Side-chain changes in a minibinder against an HTH marR-type domain-containing protein

The target is an HTH marR-type domain-containing protein.

Target sequence: MPDTSPPELKLETQLCFSVYSAAHAFAQAYKQHLEPMGLTYPQYLVMLLLWDQDGRSVNALGQPLHLDSGTLTPLLKRMEKAGFVTRQRDAHDERITRIYLTPHGKSLQDKARAIPEALLCASGLNLDSLFDLRDQLTEVGRSLREK

Starting binder sequence: SKEQIDEVEEAAFWHQQRYNLPMAMVNQAGGDSKEGKKMKKFLRKLHKKGQKEFLARMEYLEALEAAAAANQ

All structures and binding effects described here come from computation, and none has been measured.

Step 1 makes A12L and H47F in the starting binder, and the pair is predicted to improve binding. In binder helix 1, A12 only grazes target T71, whereas the longer leucine packs against it. In helix 2, F47 replaces the histidine's hydrogen bond to target D68 with packing. Binder Q16 and M58 lose their packing on target T71 and R78, respectively. Added nonpolar contact may explain the gain, though neither change is tested alone. This design becomes the current lead.

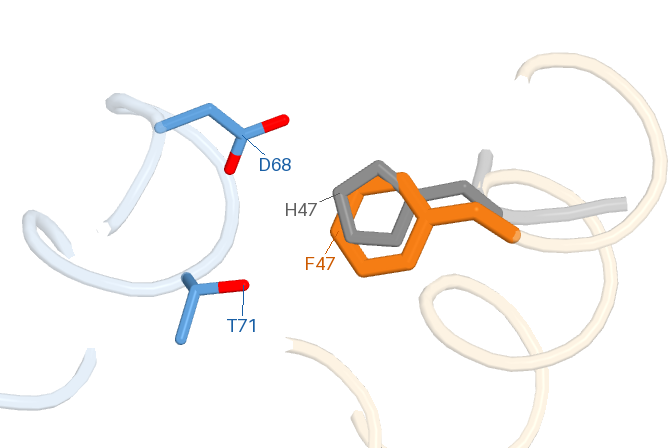
H47F near target D68 and T71, with the old side chain in gray, the new one in orange and target residues in blue. Throughout, dashed lines are the polar contacts of just the one model drawn; the text counts only contacts that most of the models share.

Step 2 adds E9K, Q16R and L21M to the current lead, and computed binding goes down sharply. No reliable pose emerges, so the new contacts are unknown. In the lead, binder E9 forms a salt bridge with target R78 and hydrogen bonds with T40 and Q43, while binder Q16 hydrogen-bonds to target T71 and the D68 backbone. Reversing the charge beside R78 is a plausible cause. The changes are dropped.

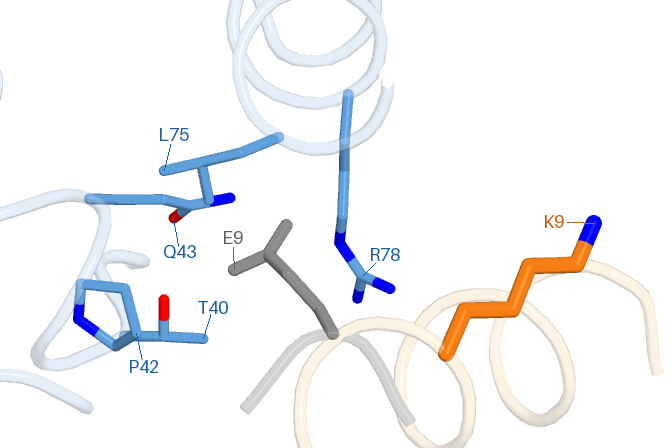
E9K with target T40, Q43, L75 and R78.

Step 3 tries F13Y, L21K and M58Q, which are expected to hurt binding badly. Y13 retains the phenylalanine's packing on target Y41, P42, L45 and L67, but brings a hydroxyl into a largely nonpolar site. K21 gives up most of the leucine's contact with target C16. Although Q58 gains a hydrogen bond to target R78, the pose shifts, and binder I5 and D6 lose their contacts with that arginine. The lead is unchanged.

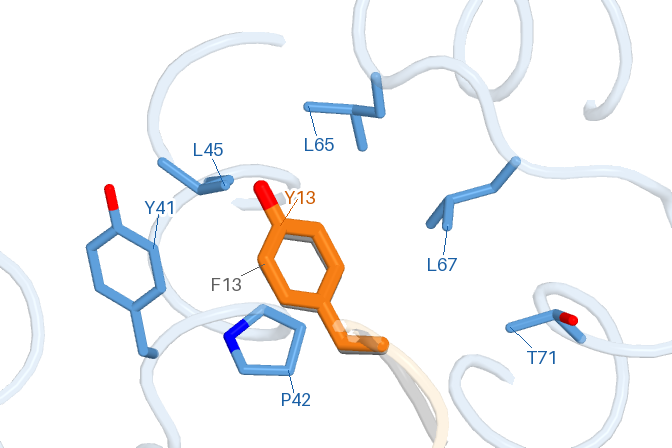
F13Y among target Y41, P42, L45 and L67.

Step 4 combines P22A, F42Y and E65D, and predicted affinity is higher. None of these binder positions touches the target steadily before or after, and binder Q17 loses its hydrogen bond to the target L65 backbone, so the contacts do not explain the gain. Removing a proline from helix 1 might steady the helix. All three changes are carried forward in the current lead.

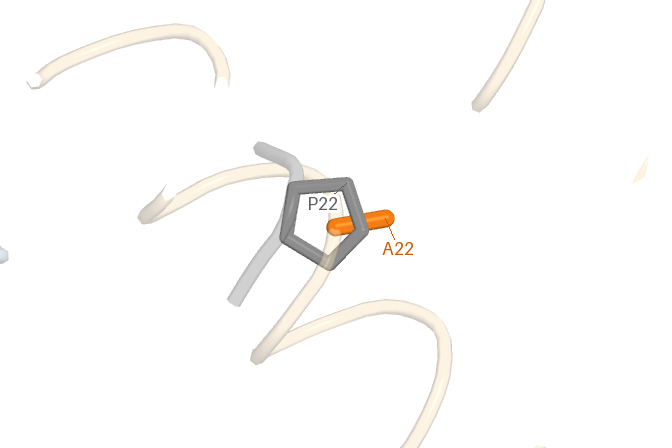
P22A, with no target residue close enough to be drawn.

Step 5 pairs E9Y with the reversion F47H and is predicted to impair binding severely. Y9 packs on target P74, L75 and R78, but lacks the glutamate's salt bridge and hydrogen bonds. H47 again hydrogen-bonds to target D68, while binder K48 loses the salt bridge it makes to D68 in the lead. Aromatic packing seems a poor substitute for the polar network of E9. Neither change is kept.

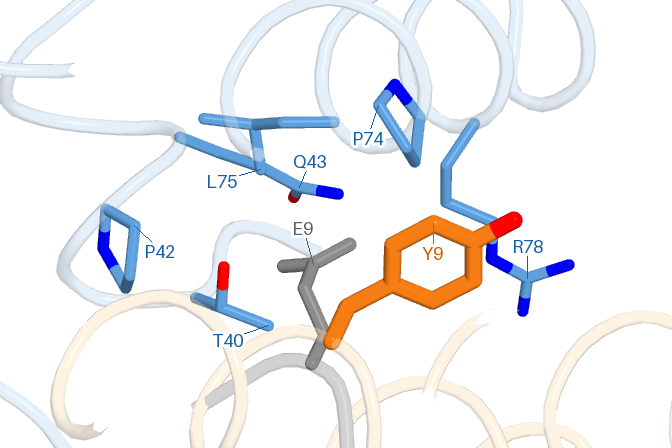
E9Y with target T40, Q43, P74, L75 and R78.

In step 6, L12Y, N20D and E62M give much lower predicted affinity. The tyrosine reaches beyond target T71 to P74 and the G70 backbone, but binder Q51 stops packing on G70. D20 loses the asparagine's hydrogen bond to the target H66 backbone, perhaps because a carboxylate cannot donate one. M62 loses a marginal contact with target R78. The lead stays as it is.

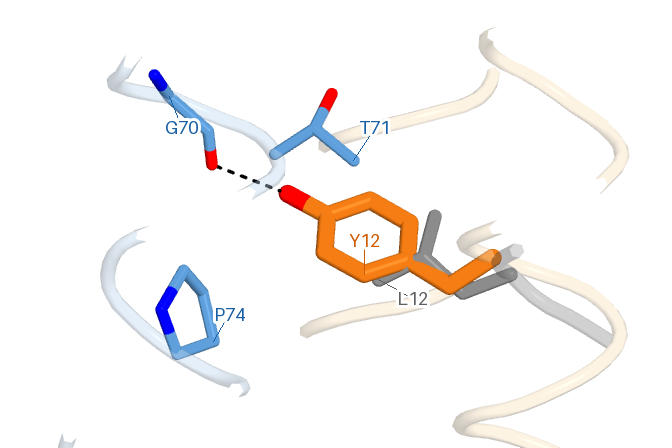
L12Y beside target G70, T71 and P74.

Step 7 introduces E10K, F47Y and Q51V, and computed binding falls steeply. Binder E10 forms a salt bridge with target K31; lysine preserves the packing on target T40 and P42 but puts like charges together. V51 cannot make the glutamine's hydrogen bonds to target D68 and T71. Y47 bonds to these residues instead, apparently without compensating, and the binder K48 salt bridge disappears. The set is discarded.

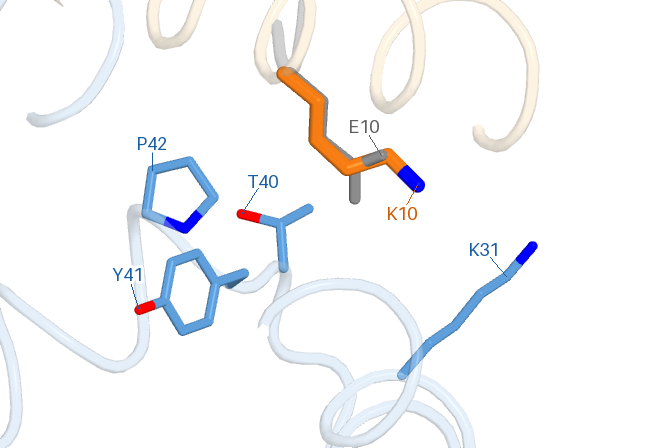
E10K near target K31, T40 and P42.

Step 8, with E10L, W14M and Q51W, is expected to hurt binding greatly. L10 packs on target A27 and P42 but cannot pair with K31. The broad ring of binder W14 lies on target A23, H24 and A27, whereas methionine contacts Y20 instead. W51 bonds to the target G70 backbone in place of D68 and T71, and binder F47 and K48 both lose D68, suggesting that the bulky ring disturbs this cluster. Nothing is retained.

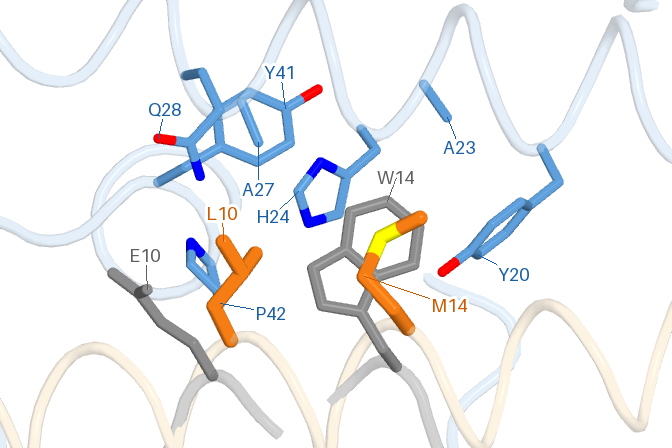
E10L and W14M with target Y20, A23, H24, A27 and P42.

For step 9, the changes are E10Y, Q16Y and E62K, and predicted affinity is far lower. Y10 trades target K31, T40 and P42 for packing on A27. Y16 spreads over the target's H66–D68 loop and keeps the backbone hydrogen bond, but loses the bond to T71. K62 remains at the edge of target R78, which binder K2 now approaches with like charge. Lost polar pairing may outweigh the added packing, and the lead stands.

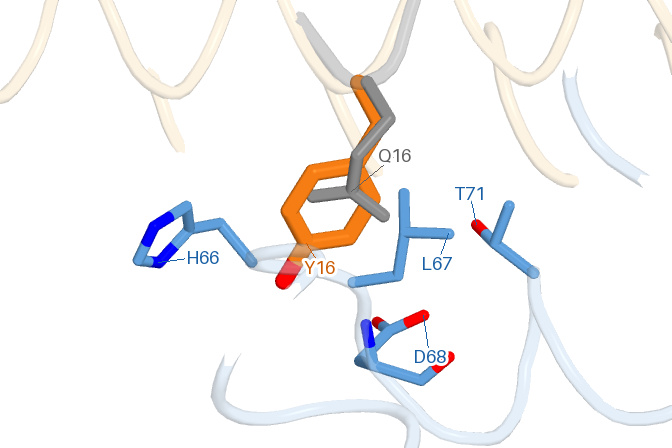
Q16Y against target H66, L67, D68 and T71.

Step 10 makes F13L and R18F, which are predicted to impair binding. Leucine still packs on target Y41, P42 and L67 but no longer reaches L45, suggesting that it underfills the site. F18 loses the arginine's packing on target Y20. Nearby, binder E10 and W14 lose their packing on target T40 and H24, respectively. Both changes are dropped.

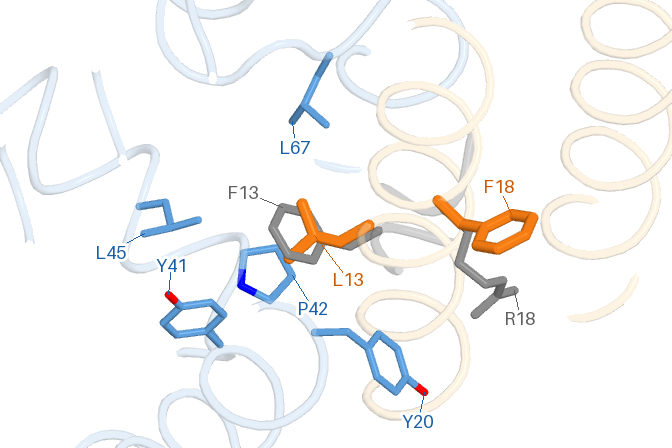
F13L and R18F with target Y20, Y41, P42, L45 and L67.

With E10D and N27H in step 11, computed binding is essentially unchanged. The shorter aspartate loses packing on target T40 and P42 but preserves the salt bridge to K31. H27 packs on target K147 as asparagine does and adds a backbone hydrogen bond. Charge may matter more than length at binder position 10, although the two changes could offset each other. The lead is not replaced.

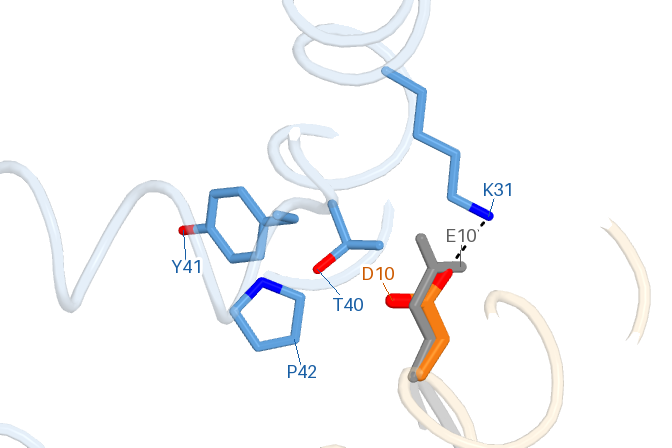
E10D near target K31, T40 and P42.

Step 12 tests E9N and M58D, and computed binding goes down. Shorter and neutral, N9 only brushes target P74, L75 and R78, with none of the glutamate's polar bonds. D58 exchanges a faint contact with target R78 for one with P74. Binder E62 gains a salt bridge to target K81, which may soften the loss, but the design is set aside.

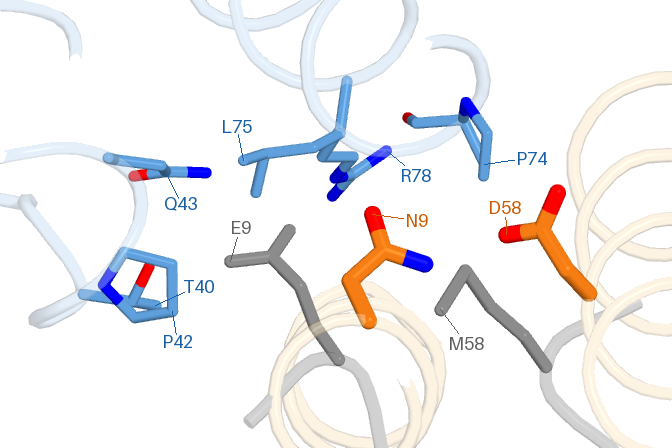
E9N and M58D with target T40, Q43, P74, L75 and R78.

Step 13 brings together E9S, F13N and Q28H and is predicted to impair binding heavily. The binder has no dependable pose. Small polar side chains replace both the glutamate that pairs with target R78 and the ring that packs on target Y41, P42, L45 and L67, probably undermining both anchors. The effect of changing binder Q28, which rests on target L144, cannot be separated. The lead remains.

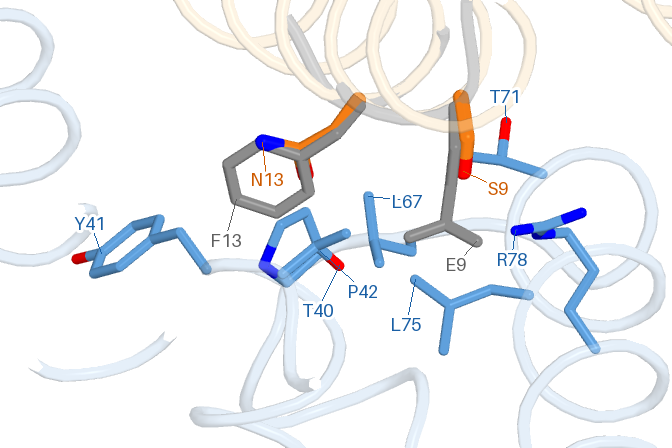
E9S and F13N with target T40, Y41, P42, L67 and R78.

Step 14 applies Q16Y, N20R and Q51T, and predicted affinity drops substantially. Y16 packs along the target's H66–D68 loop without hydrogen bonding. R20 trades the bond to the target H66 backbone for packing and brings positive charge near target R145. T51 makes no steady contact, and binder F47 and K48 lose target D68. The polar attachment around this loop appears to come apart, and the changes are rejected.

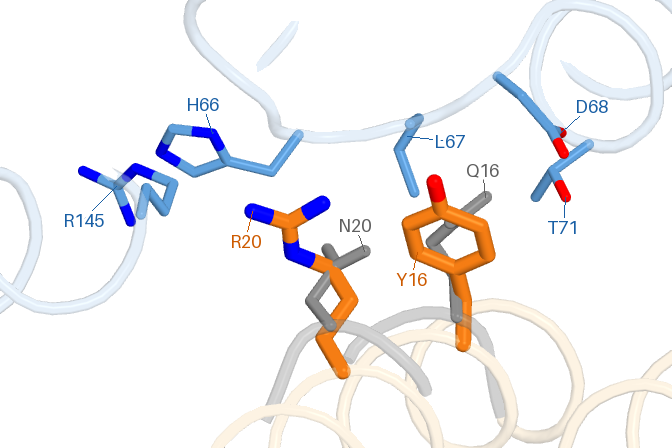
Q16Y and N20R with target H66, L67, D68, T71 and R145.

In step 15, L21M, M25F and F47W are expected to hurt binding. M21 keeps the leucine's packing on target C16 and adds Y20, while F25 loses the methionine's slight contact with C16. W47 packs on target D68 and also hydrogen-bonds to it. These contacts do not account for the decline, and the lead is retained.

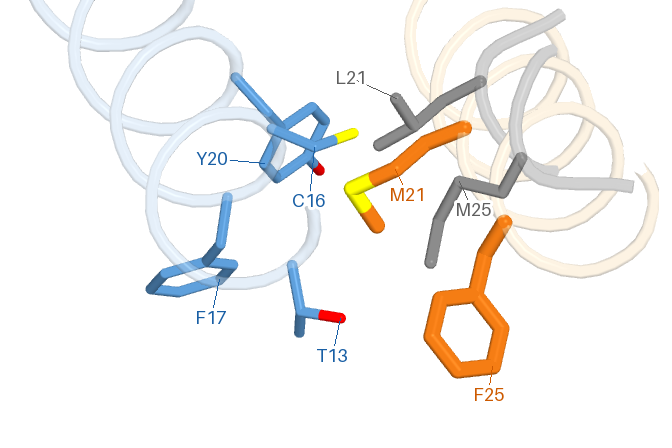
L21M and M25F near target T13, C16, F17 and Y20.

Step 16 makes N20L, N27Q and Q51S, and computed binding goes down by a wide margin. None of the new side chains holds a steady contact. Leucine cannot hydrogen-bond to the target H66 backbone, Q27 leaves target K147, and serine is probably too short to span target D68 and T71. Binder Q16 and F47 also lose their contacts with D68. The set is not carried forward.

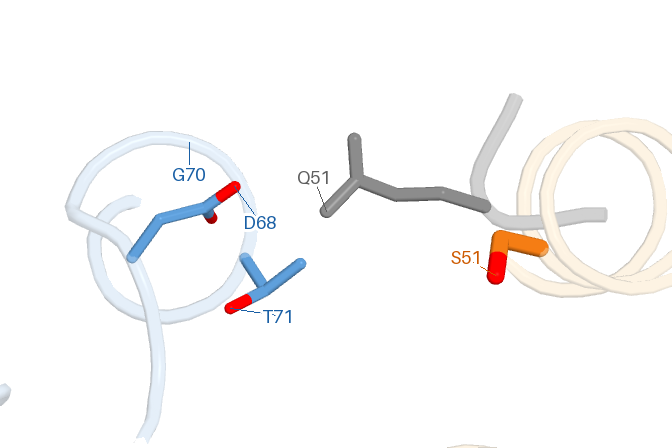
Q51S near target D68, G70 and T71.

Step 17 combines E9D, F13P and Q16Y, giving far lower predicted affinity. No trustworthy pose is found. Proline removes the aromatic ring from the nonpolar site around target L45 and L67 and probably distorts binder helix 1, so this step cannot show whether aspartate alone would serve beside target R78. The lead holds.

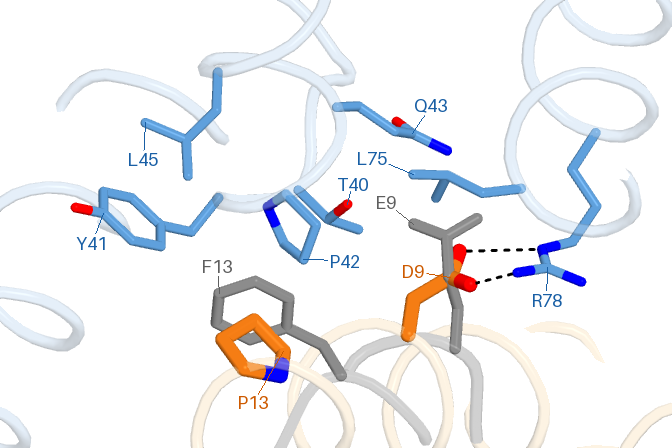
E9D and F13P with target T40, Y41, P42, Q43, L45 and R78.

Step 18 tries M25Q, N27D and E62R, with no appreciable effect on predicted binding. Q25 loses a faint contact with target C16, and D27 no longer packs on target K147. R62 sits near the like charge of target K81, while binder M58 regains packing on target R78. These peripheral positions appear tolerant, but the lead is kept.

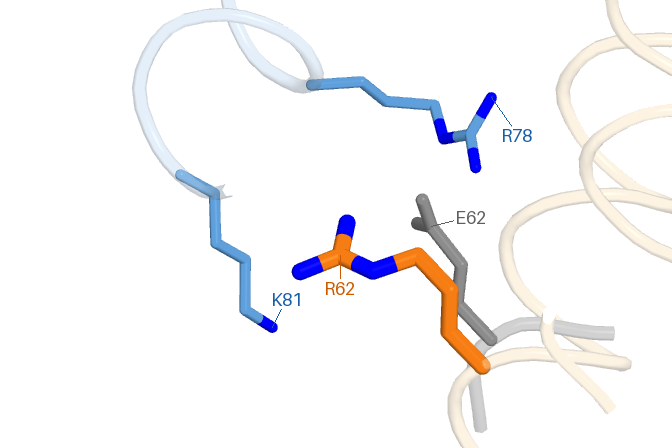
E62R near target R78 and K81.

Step 19 pairs E9Q with Q16M and is predicted to impair binding strongly. Q9 has the glutamate's length without its charge: it still packs on target L75 and R78, but bonds to the P74 backbone instead of T40 and Q43 and forms no salt bridge. M16 packs on target L67 and T71 without the glutamine's hydrogen bonds. Similar shape seems insufficient without the polar chemistry, and both changes are dropped.

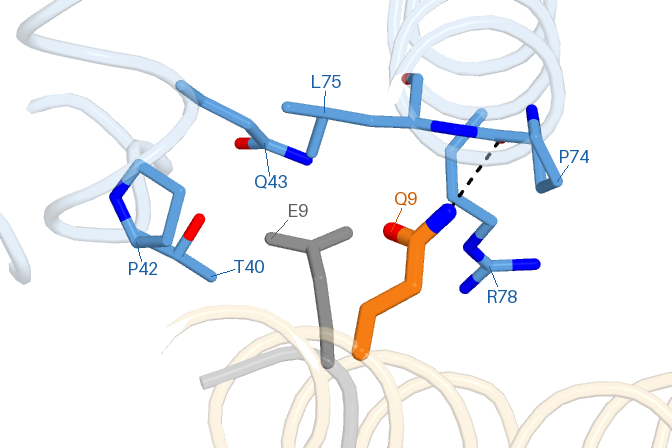
E9Q with target T40, Q43, P74, L75 and R78.

The best design overall is that of step 4, carrying A12L, P22A, F42Y, H47F and E65D. Its interface is modelled with confidence, and its predicted binding is far better than that of the starting binder.

Final binder sequence: SKEQIDEVEEALFWHQQRYNLAMAMVNQAGGDSKEGKKMKKYLRKLFKKGQKEFLARMEYLEALDAAAAANQ

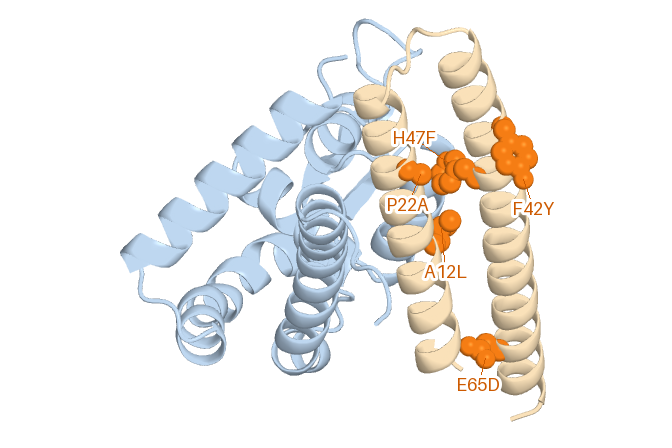
The final complex, with the target in pale blue, the binder in pale orange and side chains that differ from the start as orange spheres.

Because every step combines changes, the preferences of single positions are inferences. On binder helix 1, the predictions favor glutamate at position 9 to engage target T40, Q43 and R78, supported by binder I5 and D6, and an acidic residue at position 10 facing target K31. They favor phenylalanine at 13 against target Y41, P42, L45 and L67, tryptophan at 14 over target A23, H24 and A27, and leucine at 12 on target T71.

Around the target's H66–T71 stretch, the predictions favor hydrogen-bonding amides at binder Q16, N20 and Q51, with binder F47 packing on target D68 and binder K48 pairing with it. Binder positions 25, 27 and 62 appear more permissive. The predictions argue against positive charge facing target K31 or R78, a smaller or more polar residue at binder position 13, and trading the hydrogen bonds of E9 or the amides for bulk, even where the larger side chain adds packing.